# Editing a minibinder against a nuclease domain

The target is the Phage-Barnase-EndoU-ColicinE5/D-RelE like nuclease 3 domain-containing protein, possibly just one domain of it.

Target sequence: MGSGYNGYMHTKGANERFKPKKLMNELRNSGVKYTEKDVVLVTKNYNGKLLWLEKGNELSGLEHIEMRHRNDFDANTNIQDLLMKILASKPLKHFSRKKGKELADIYLYKVNSKLYLVAYGDNGYIVSFYPYGEGGNYV

Starting binder sequence: QSLYELFRFLRPYFKDPEFETWLREMIEDYERELANGGGMSEEERREREEILAGLRYMLREVRKAQ

Predicted complex (target, then binder):
């Protein structure tokens, strides 16, 4: 239980829950560039858009979220489960980053009285995931 | 730390009037929830107060940018 968030990508239950075969087939057939061995979540938002999260690195993906924001979530929160739940809900606001260099738009959510930001691009690549105001330290 | 990164990420939208409108609407929502919070646990109240404080701070920064 303790540090198990890094291990969820490879459990059998996690594969069926986070990478169902039907959605993985849709991703394979979509034509987007992705690294299949690094996919840790594939899901659809409330409008049916196919989105995916890769293991990533310090700049994007699950490792970025874990390294930069783990302490912003409750210790018992599975980030992939929460992200699926949030993406299934209708965002309150959508802000487009139209400046050419940005690969992702901003989607803002209120779920269970908490605010969240998800950044994902037109192709469905999930860049990052932030809870707003939880556990923040503004020293 | 998360709110600091969130501010940096949202800073390009500070001059967007729809963003300020969203902030004001969220502030009003949280104020109403706290005013009508019968049945709310102390932890739930504290979380909302922290979020509301952050939203108010962000609105101040948005107005400075305009």
């Amino acid at each position: 239980m303790g540090s198990g968030y890094n291990g969820y990508m490879h459990t059998k239950g996690a594969n069926e829950r986070f990478k169902p075969k039907k959605l993985m087939n849709e991703l394979r057939n979509s034509g987007v560039k992705y690294t299949e061995k690094d996919v840790v979540l594939v899901t659809k938002n409330y409008n049916g858009k196919l989105l995916w999260l890769e293991k990533g690195n310090e700049l994007s993906g699950l490792e970025h979220i874990e390294m930069r924001h783990r302490n912003d979530f409750d210790a018992n929160t599975n980030i992939q489960d929460l992200l699926m739940k949030i993406l299934a809900s209708k965002p309150l606001k959508h802000f487009s980053r139209k400046k050419g260099k940005e690969l992702a738009d901003i989607y803002l959510y209120k779920v269970n009285s908490k605010l969240y930001l998800v950044a994902y691009g037109d192709n469905g690549y999930i860049v990052s995931f932030y809870p707003y105001g939880e556990g923040g330290n503004y020293v | 730390q998360s709110l600091y990164e969130l501010f940096r990420f949202l800073r390009p939208y500070f001059k967007d009037p729809e963003f300020e409108t969203w902030l004001r609407e969220m502030i009003e929502d949280y104020e109403r929830e706290l005013a009508n919070g019968g049945g709310m646990s102390e932890e739930e109240r504290r979380e909302r107060e922290e979020i509301l404080a952050g939203l108010r701070y962000m609105l101040r920064e948005v107005r400075k940018a305009q």

All structures and binding effects here are computed, and only experiments could confirm them.

## Helix 2 and the target's strands

True or false: a binder carrying Tyr30Ile+Gly54His would outperform the working design, meaning the best so far, which at first is the starting sequence.

Prediction: False, it would underperform, and it cannot be placed reliably on the target. The binder's Tyr30 rests against target Lys110 and Leu115 and hydrogen-bonds to the Ser113 backbone, a bond isoleucine's side chain cannot make. On helix 3, histidine adds bulk where Gly54 grazes target Tyr132. Either edit could be responsible.

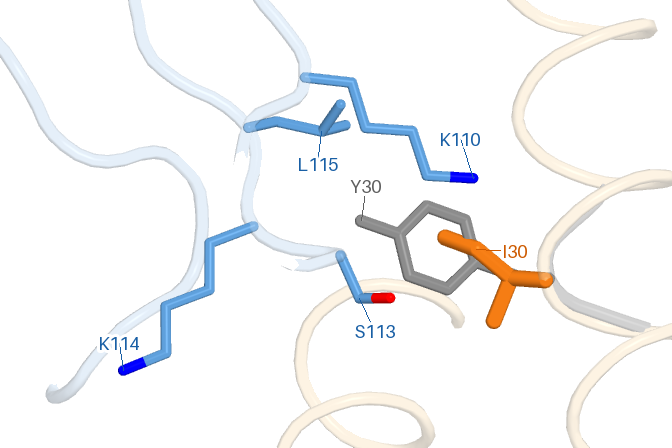
Tyr30Ile overlaid on the earlier pose near target Lys110, Ser113, Lys114 and Leu115, with the old side chain gray, the new one orange and target residues blue. Each close-up shows one of several predicted models, with close polar atoms joined by dashes; a bond that most other predictions lack is treated as absent in the text.

Does Tyr4Arg+Phe19Ile sacrifice binding strength?

Prediction: Yes, strength is sacrificed, and the binding arrangement becomes uncertain. The binder's Tyr4 has no lasting target contact, whereas Phe19 lies against target Phe95. Losing that aromatic pairing is the likelier cause, though the edits are not tested separately.

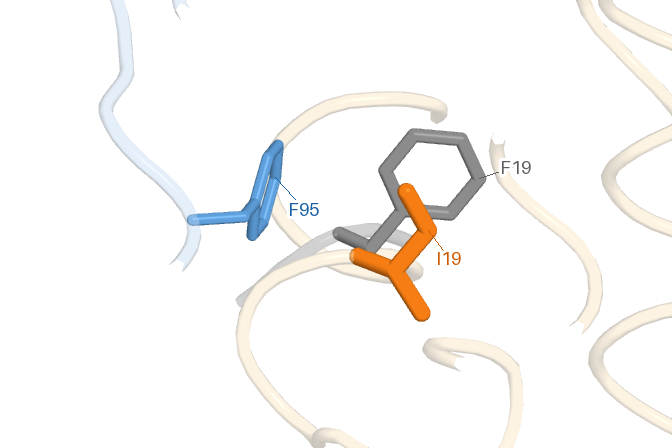
Phe19Ile beside target Phe95.

Does Leu3Ile+Tyr4Trp+Phe19Arg make the binder bind the target better?

Prediction: No, it binds worse, with no dependable placement. Arginine puts a charge where the binder's Phe19 meets the nonpolar ring of target Phe95. Helix 1 changes too, at Leu3, which leans on target Tyr138, and at the unengaged Tyr4, so the blame may be shared.

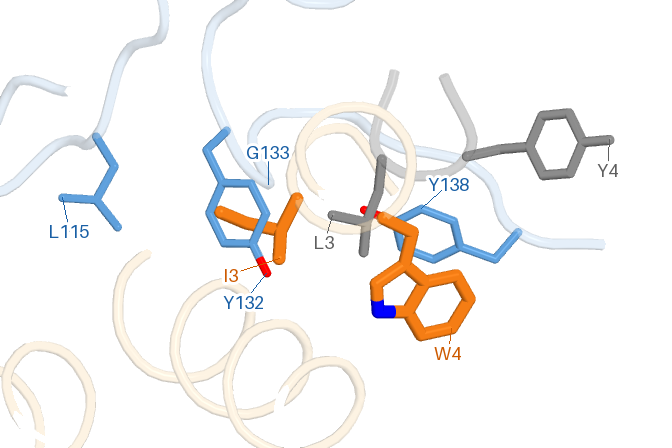
Leu3Ile and Tyr4Trp overlaid on the earlier pose, with target Leu115, Tyr132, Gly133 and Tyr138.

What happens to binding when the binder carries Asp16Glu+Phe19Lys?

Prediction: Binding probably deteriorates, and the docking is again unresolved. The binder's loop residue Asp16 only skims target Phe95, and glutamate keeps its charge. Every replacement of Phe19 so far accompanies a loss, which suggests that target Phe95 prefers an aromatic partner here.

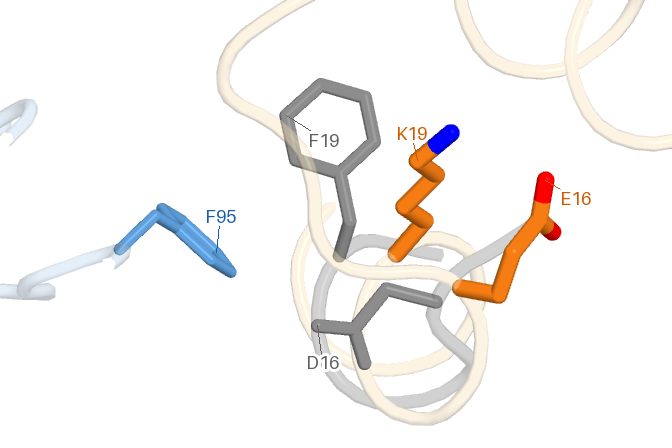
Phe19Lys and Asp16Glu overlaid on the earlier pose beside target Phe95.

Relative to the working design, would Trp22Phe+Glu50Arg be expected to raise or lower binding?

Prediction: Raise it, most likely, and both edits carry forward. The binder's Phe22 keeps the tryptophan's contacts with target Lys93 and Leu108 and adds Leu92, so the smaller ring may fit this strand surface better. Arg50 on helix 3 only brushes the target, as Glu50 does. Elsewhere, binder Glu18 gains a salt bridge to target Lys93, and binder Glu47 settles against target Lys114.

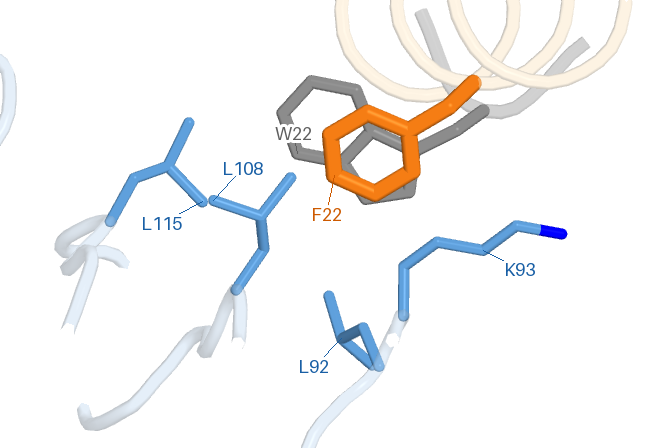
Trp22Phe among target Leu92, Lys93, Leu108 and Leu115.

## The charged rim and neighboring nonpolar contacts

Is the Glu33Ile+Leu55Phe design affinity-enhancing, affinity-reducing or neutral?

Prediction: Strongly affinity-reducing, with no trustworthy model of the complex. Isoleucine cannot maintain the salt bridge from binder Glu33 to target Lys110. On helix 3, phenylalanine may be too bulky for the place Leu55 fills against target Leu115.

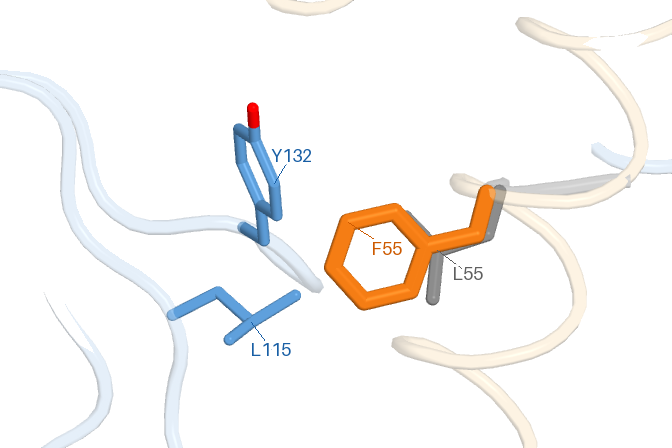
Leu55Phe overlaid on the earlier pose near target Leu115 and Tyr132.

True or false: Glu5Asp+Tyr13Phe+Arg48Ile would outperform the working design.

Prediction: False, it would underperform. Helix 1 looks well served: binder Asp5 forms a salt bridge with target Arg68, and binder Phe13 adds target Ser96 and Arg97 to its contacts with Phe95 and Ile106. On helix 3, however, Ile48 touches target Ser113 without arginine's hydrogen bond, Glu47 loses its salt bridge to target Lys114, and Ile51 leaves target Leu115. These losses may outweigh the gains.

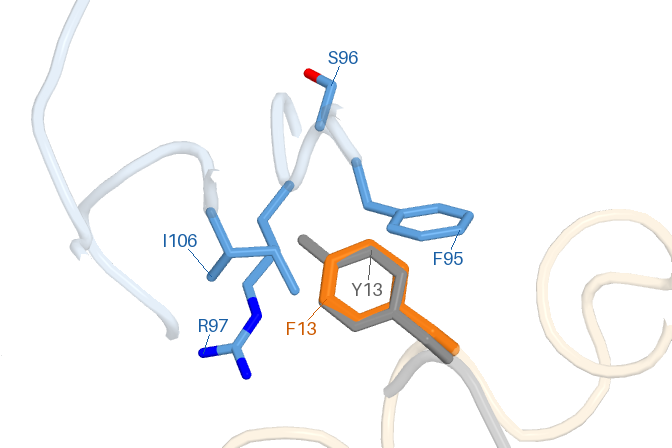
Tyr13Phe with target Phe95, Ser96, Arg97 and Ile106.

Does Gln1Met+Tyr13Asn+Glu47Leu sacrifice binding strength?

Prediction: Yes, strength is sacrificed, and the binder's position is left in doubt. Its Gln1 has no consistent contact to lose. But small, polar asparagine is a poor substitute for the Tyr13 ring against target Phe95 and Ile106, and leucine cannot pair with the charge of target Lys114 as Glu47 does.

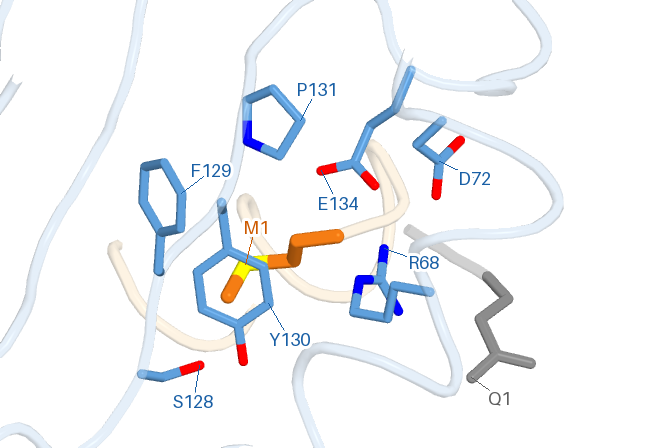
Gln1Met overlaid on the earlier pose, with target Arg68, Asp72, Tyr130 and Glu134 among the residues drawn.

## Helix 1 and its surroundings

Does Leu3Phe+Tyr13Phe make the binder bind better?

Prediction: No, binding stays about the same, and the working design stands. Binder Phe3 reaches target Tyr138, where Leu3 now only grazes Asn137, while binder Glu5 slips off target Arg68. Phe13 retains the tyrosine's contacts with target Phe95 and Ile106, suggesting that the hydroxyl is dispensable.

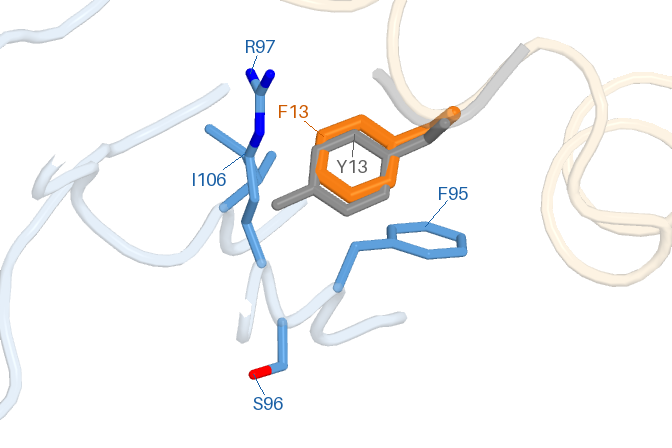
Tyr13Phe beside target Phe95, Ser96, Arg97 and Ile106.

What happens to binding with Leu10Ile+Asp29Ala?

Prediction: Binding probably deteriorates. The binder's Leu10 sits against target Leu117, but isoleucine, which branches nearer the backbone, hardly reaches it. Ala29 also gives up the aspartate's faint contact with target Lys110. Binder Tyr13 picks up target Ser96, apparently too little to compensate.

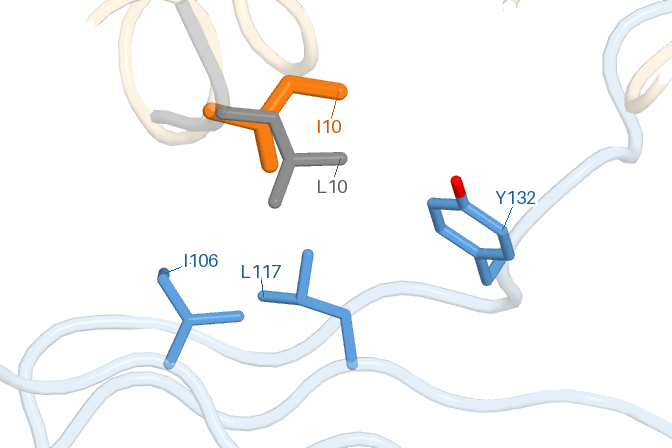
Leu10Ile near target Ile106, Leu117 and Tyr132.

Would Ser2Tyr+Tyr30Trp+Ala53Trp be expected to raise or lower binding?

Prediction: Lower it, most likely by a large margin, and no convincing complex emerges. Every edit adds bulk. Binder Ser2 lies just beside target Arg68 and Asp72, and binder Ala53 beside target Tyr138, so large rings may crowd those spots. Trp30 also lacks the hydroxyl suited to bonding with the target's Ser113 backbone.

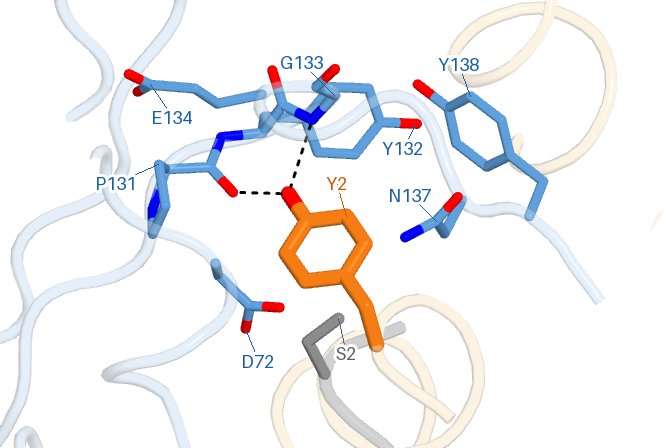
Ser2Tyr with target residues including Asp72, Tyr132, Glu134 and Tyr138.

How does Tyr13Phe+Met26Leu classify: affinity-enhancing, affinity-reducing or neutral?

Prediction: Affinity-enhancing, and both edits join the working design. The binder shifts on the target. Its Phe13 keeps target Phe95 and trades Ile106 for Ser96, while Leu26 on helix 2 keeps target Leu115 but not the methionine's contacts with Leu92 and Lys110. Binder Leu10 moves from target Leu117 to Phe95, Leu3 gains target Tyr132, and Phe9 leaves target Tyr130.

Tyr13Phe brings no predicted gain in its earlier combinations, so Met26Leu or the pairing may be what matters, perhaps by reseating the helices.

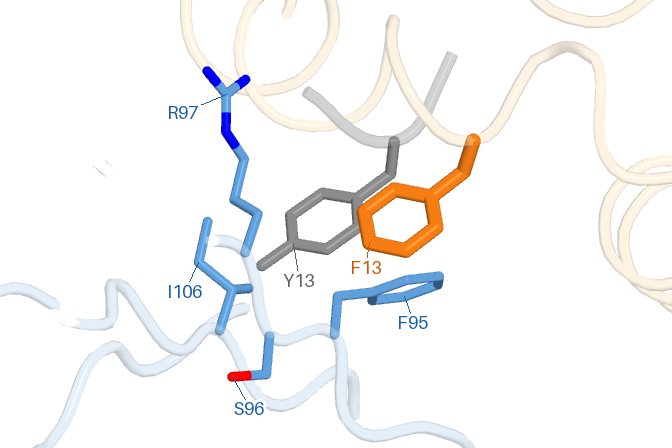
Tyr13Phe and target Phe95, Ser96, Arg97 and Ile106.

True or false: Glu5Asp+Phe9Asp would outperform the working design.

Prediction: True, it would outperform it by a wide margin, and both edits are kept. The binder's Phe9 lies against target Arg97 and Ile106, with a backbone hydrogen bond to Arg97. Asp9 instead touches target Leu117 and hydrogen-bonds to Tyr130. A short polar group may suit this spot better than a ring because it can satisfy that tyrosine. Binder residue 5 has no stable contact before or after, which points toward Phe9Asp without isolating it.

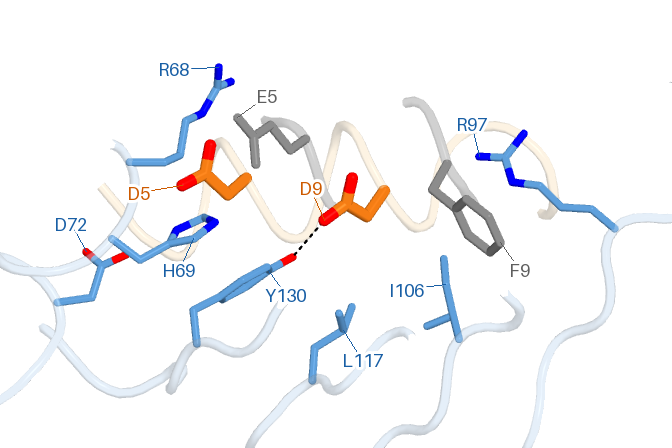
Phe9Asp and Glu5Asp with target Arg68, His69, Asp72, Arg97, Ile106, Leu117 and Tyr130.

## Helix 3 and the edges of the site

Does Gly39Asn+Glu47Arg sacrifice binding strength?

Prediction: No, strength is preserved, though the edits are not adopted. Binder loop position 39 stays clear of the target. Arg47 replaces a salt bridge to target Lys114 with a nearby like charge, but its long side chain rests on Lys114 and Gly133. That packing, and a new contact from binder Leu10 to target Leu108, may offset both the repulsion and the hydrogen bonds to target Ser113 that binder Glu33 and Arg48 lose.

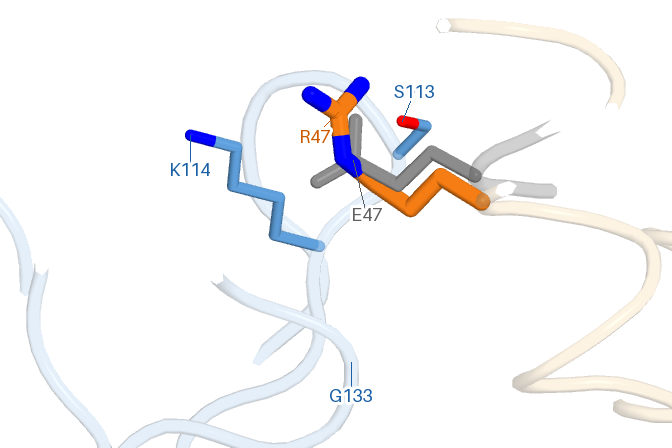
Glu47Arg near target Ser113, Lys114 and Gly133.

Does Glu18Lys+Glu33Gln+Ile51Leu make the binder bind better?

Prediction: No, it binds much worse. Binder Lys18 loses the glutamate's salt bridge to target Lys93, and Gln33 keeps a hydrogen bond to target Ser113 but loses the bridge to Lys110. Leu51 fits more closely against target Leu115 and Tyr132 than Ile51 does, so the missing charge pairs on helix 2 are the more plausible cause.

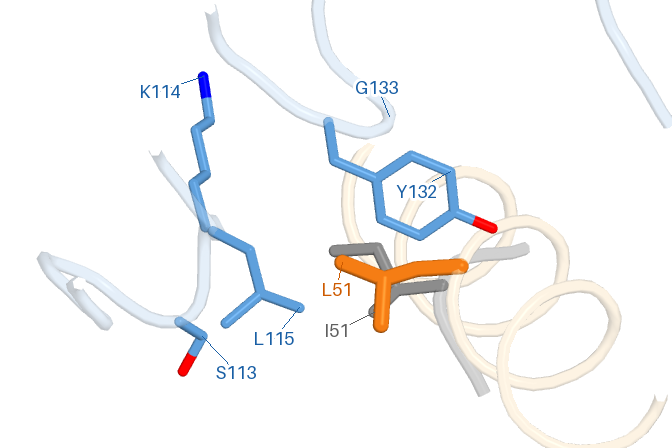
Ile51Leu with target Ser113, Lys114, Leu115, Tyr132 and Gly133.

What happens to binding with Tyr57Glu+Arg63Glu?

Prediction: Binding probably stays level, leaving the working design unchanged. Binder Glu57 gives up the tyrosine's contact with Val139, the target's last residue, and position 63 is uninvolved either way. That peripheral contact seems to contribute little.

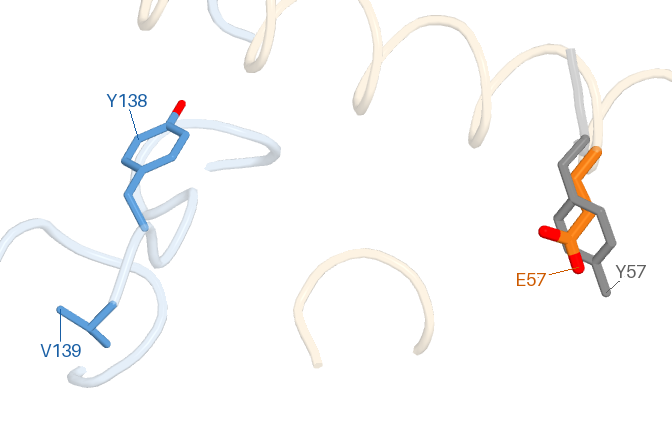
Tyr57Glu near target Tyr138 and Val139.

Would Tyr30Leu+Arg50Ser be expected to raise or lower binding?

Prediction: Lower it, most likely. Binder Leu30 scarcely reaches target Lys110 and loses the tyrosine's packing and hydrogen bond at Ser113. Binder Glu33 loses its bond to that serine too. Position 50 only skims target Glu134 with either side chain, so losing Tyr30 is the likelier cause, consistent with the isoleucine and tryptophan designs.

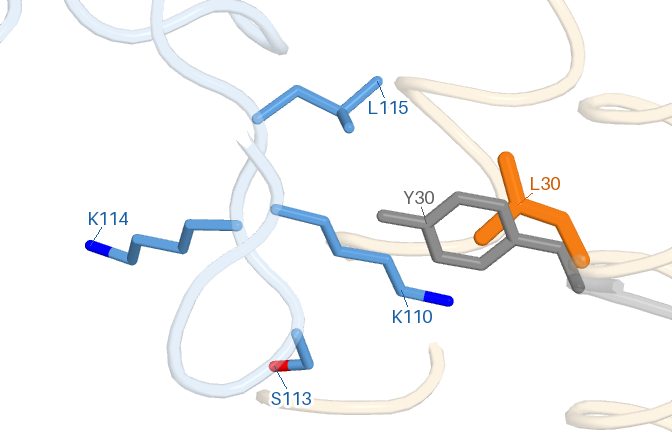
Tyr30Leu with target Lys110, Ser113, Lys114 and Leu115.

Is Gln1Ser+Glu47Arg+Tyr57Glu affinity-enhancing, affinity-reducing or neutral?

Prediction: Affinity-enhancing, and all three edits carry forward. Binder Ser1 stays in light touch with target Asp72, Arg47 again lies on target Lys114 and Gly133, and Glu57 lets go of target Val139. Binder Arg50 gains a hydrogen bond to the target's Gly133 backbone, which may help. Glu47Arg and Tyr57Glu each appear earlier in predicted ties, and the contacts do not clearly explain why this combination does better.

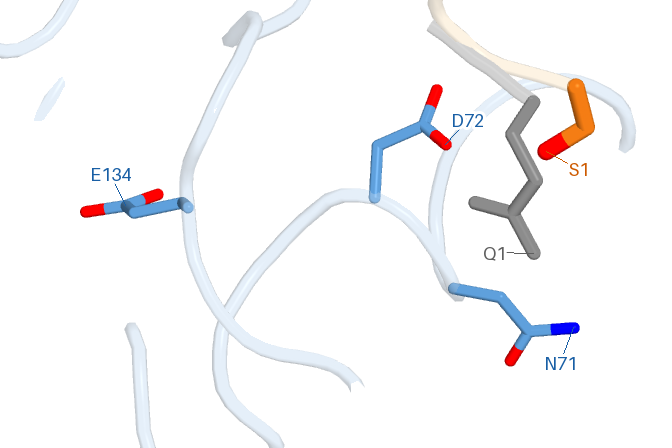
Gln1Ser near target Asn71, Asp72 and Glu134.

True or false: Phe7Lys+Gly38Glu would outperform the working design.

Prediction: False, the two would tie, and these edits are left out. Neither binder position, in helix 1 or in the loop, engages the target before or after, which probably explains why the added charges matter so little.

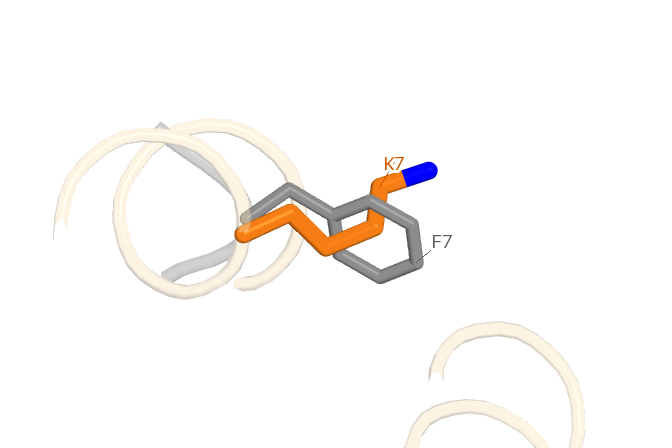
Phe7Lys, with no target residue close enough to be drawn.

## The whole interface

The best design overall carries Gln1Ser+Glu5Asp+Phe9Asp+Tyr13Phe+Trp22Phe+Met26Leu+Glu47Arg+Glu50Arg+Tyr57Glu. It is predicted to bind far better than the starting design, and its interface is modelled with confidence.

Final binder sequence: SSLYDLFRDLRPFFKDPEFETFLRELIEDYERELANGGGMSEEERRRRERILAGLREMLREVRKAQ

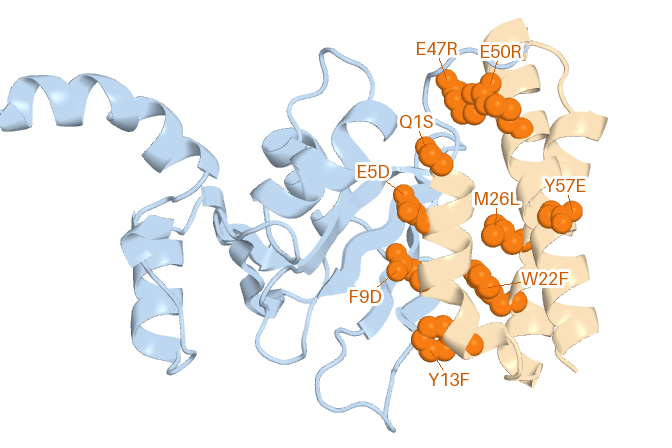
The whole final complex, with the target pale blue, the binder pale orange and side chains that differ from the start shown as orange spheres.

What does this target want from a binder?

The predictions favor nonpolar cover over the target's strands. Binder Leu10, Phe13, Phe19 and Phe22 gather on target Phe95, with Phe22 also reaching Leu92, Lys93 and Leu108. Binder Leu26, Ile51 and Leu55 cover target Leu115, while Leu3 and Leu6 rest on target Tyr132.

Around that patch, they favor well-placed polar groups. Binder Tyr30 supplies both a ring and a hydrogen bond to the target's Ser113 backbone, and Glu33 pairs with target Lys110. Binder Asp9 hydrogen-bonds to target Tyr130, and in the final model Asp5 engages target Arg68 and His69. Arginines at binder positions 47 and 50 suit the area around target Gly133, despite nearby Lys114.

With the caution that edits always come in combination, the predictions argue against replacing binder Tyr30, removing the rings at 13 or 19, stripping the acids from 18 and 33, or swapping Leu10 for isoleucine. Bulky rings at 2, 53 and 55 also appear only in designs predicted to be much weaker. Binder positions 7, 38, 39 and 63 lie off the interface and seem to offer little to gain or lose.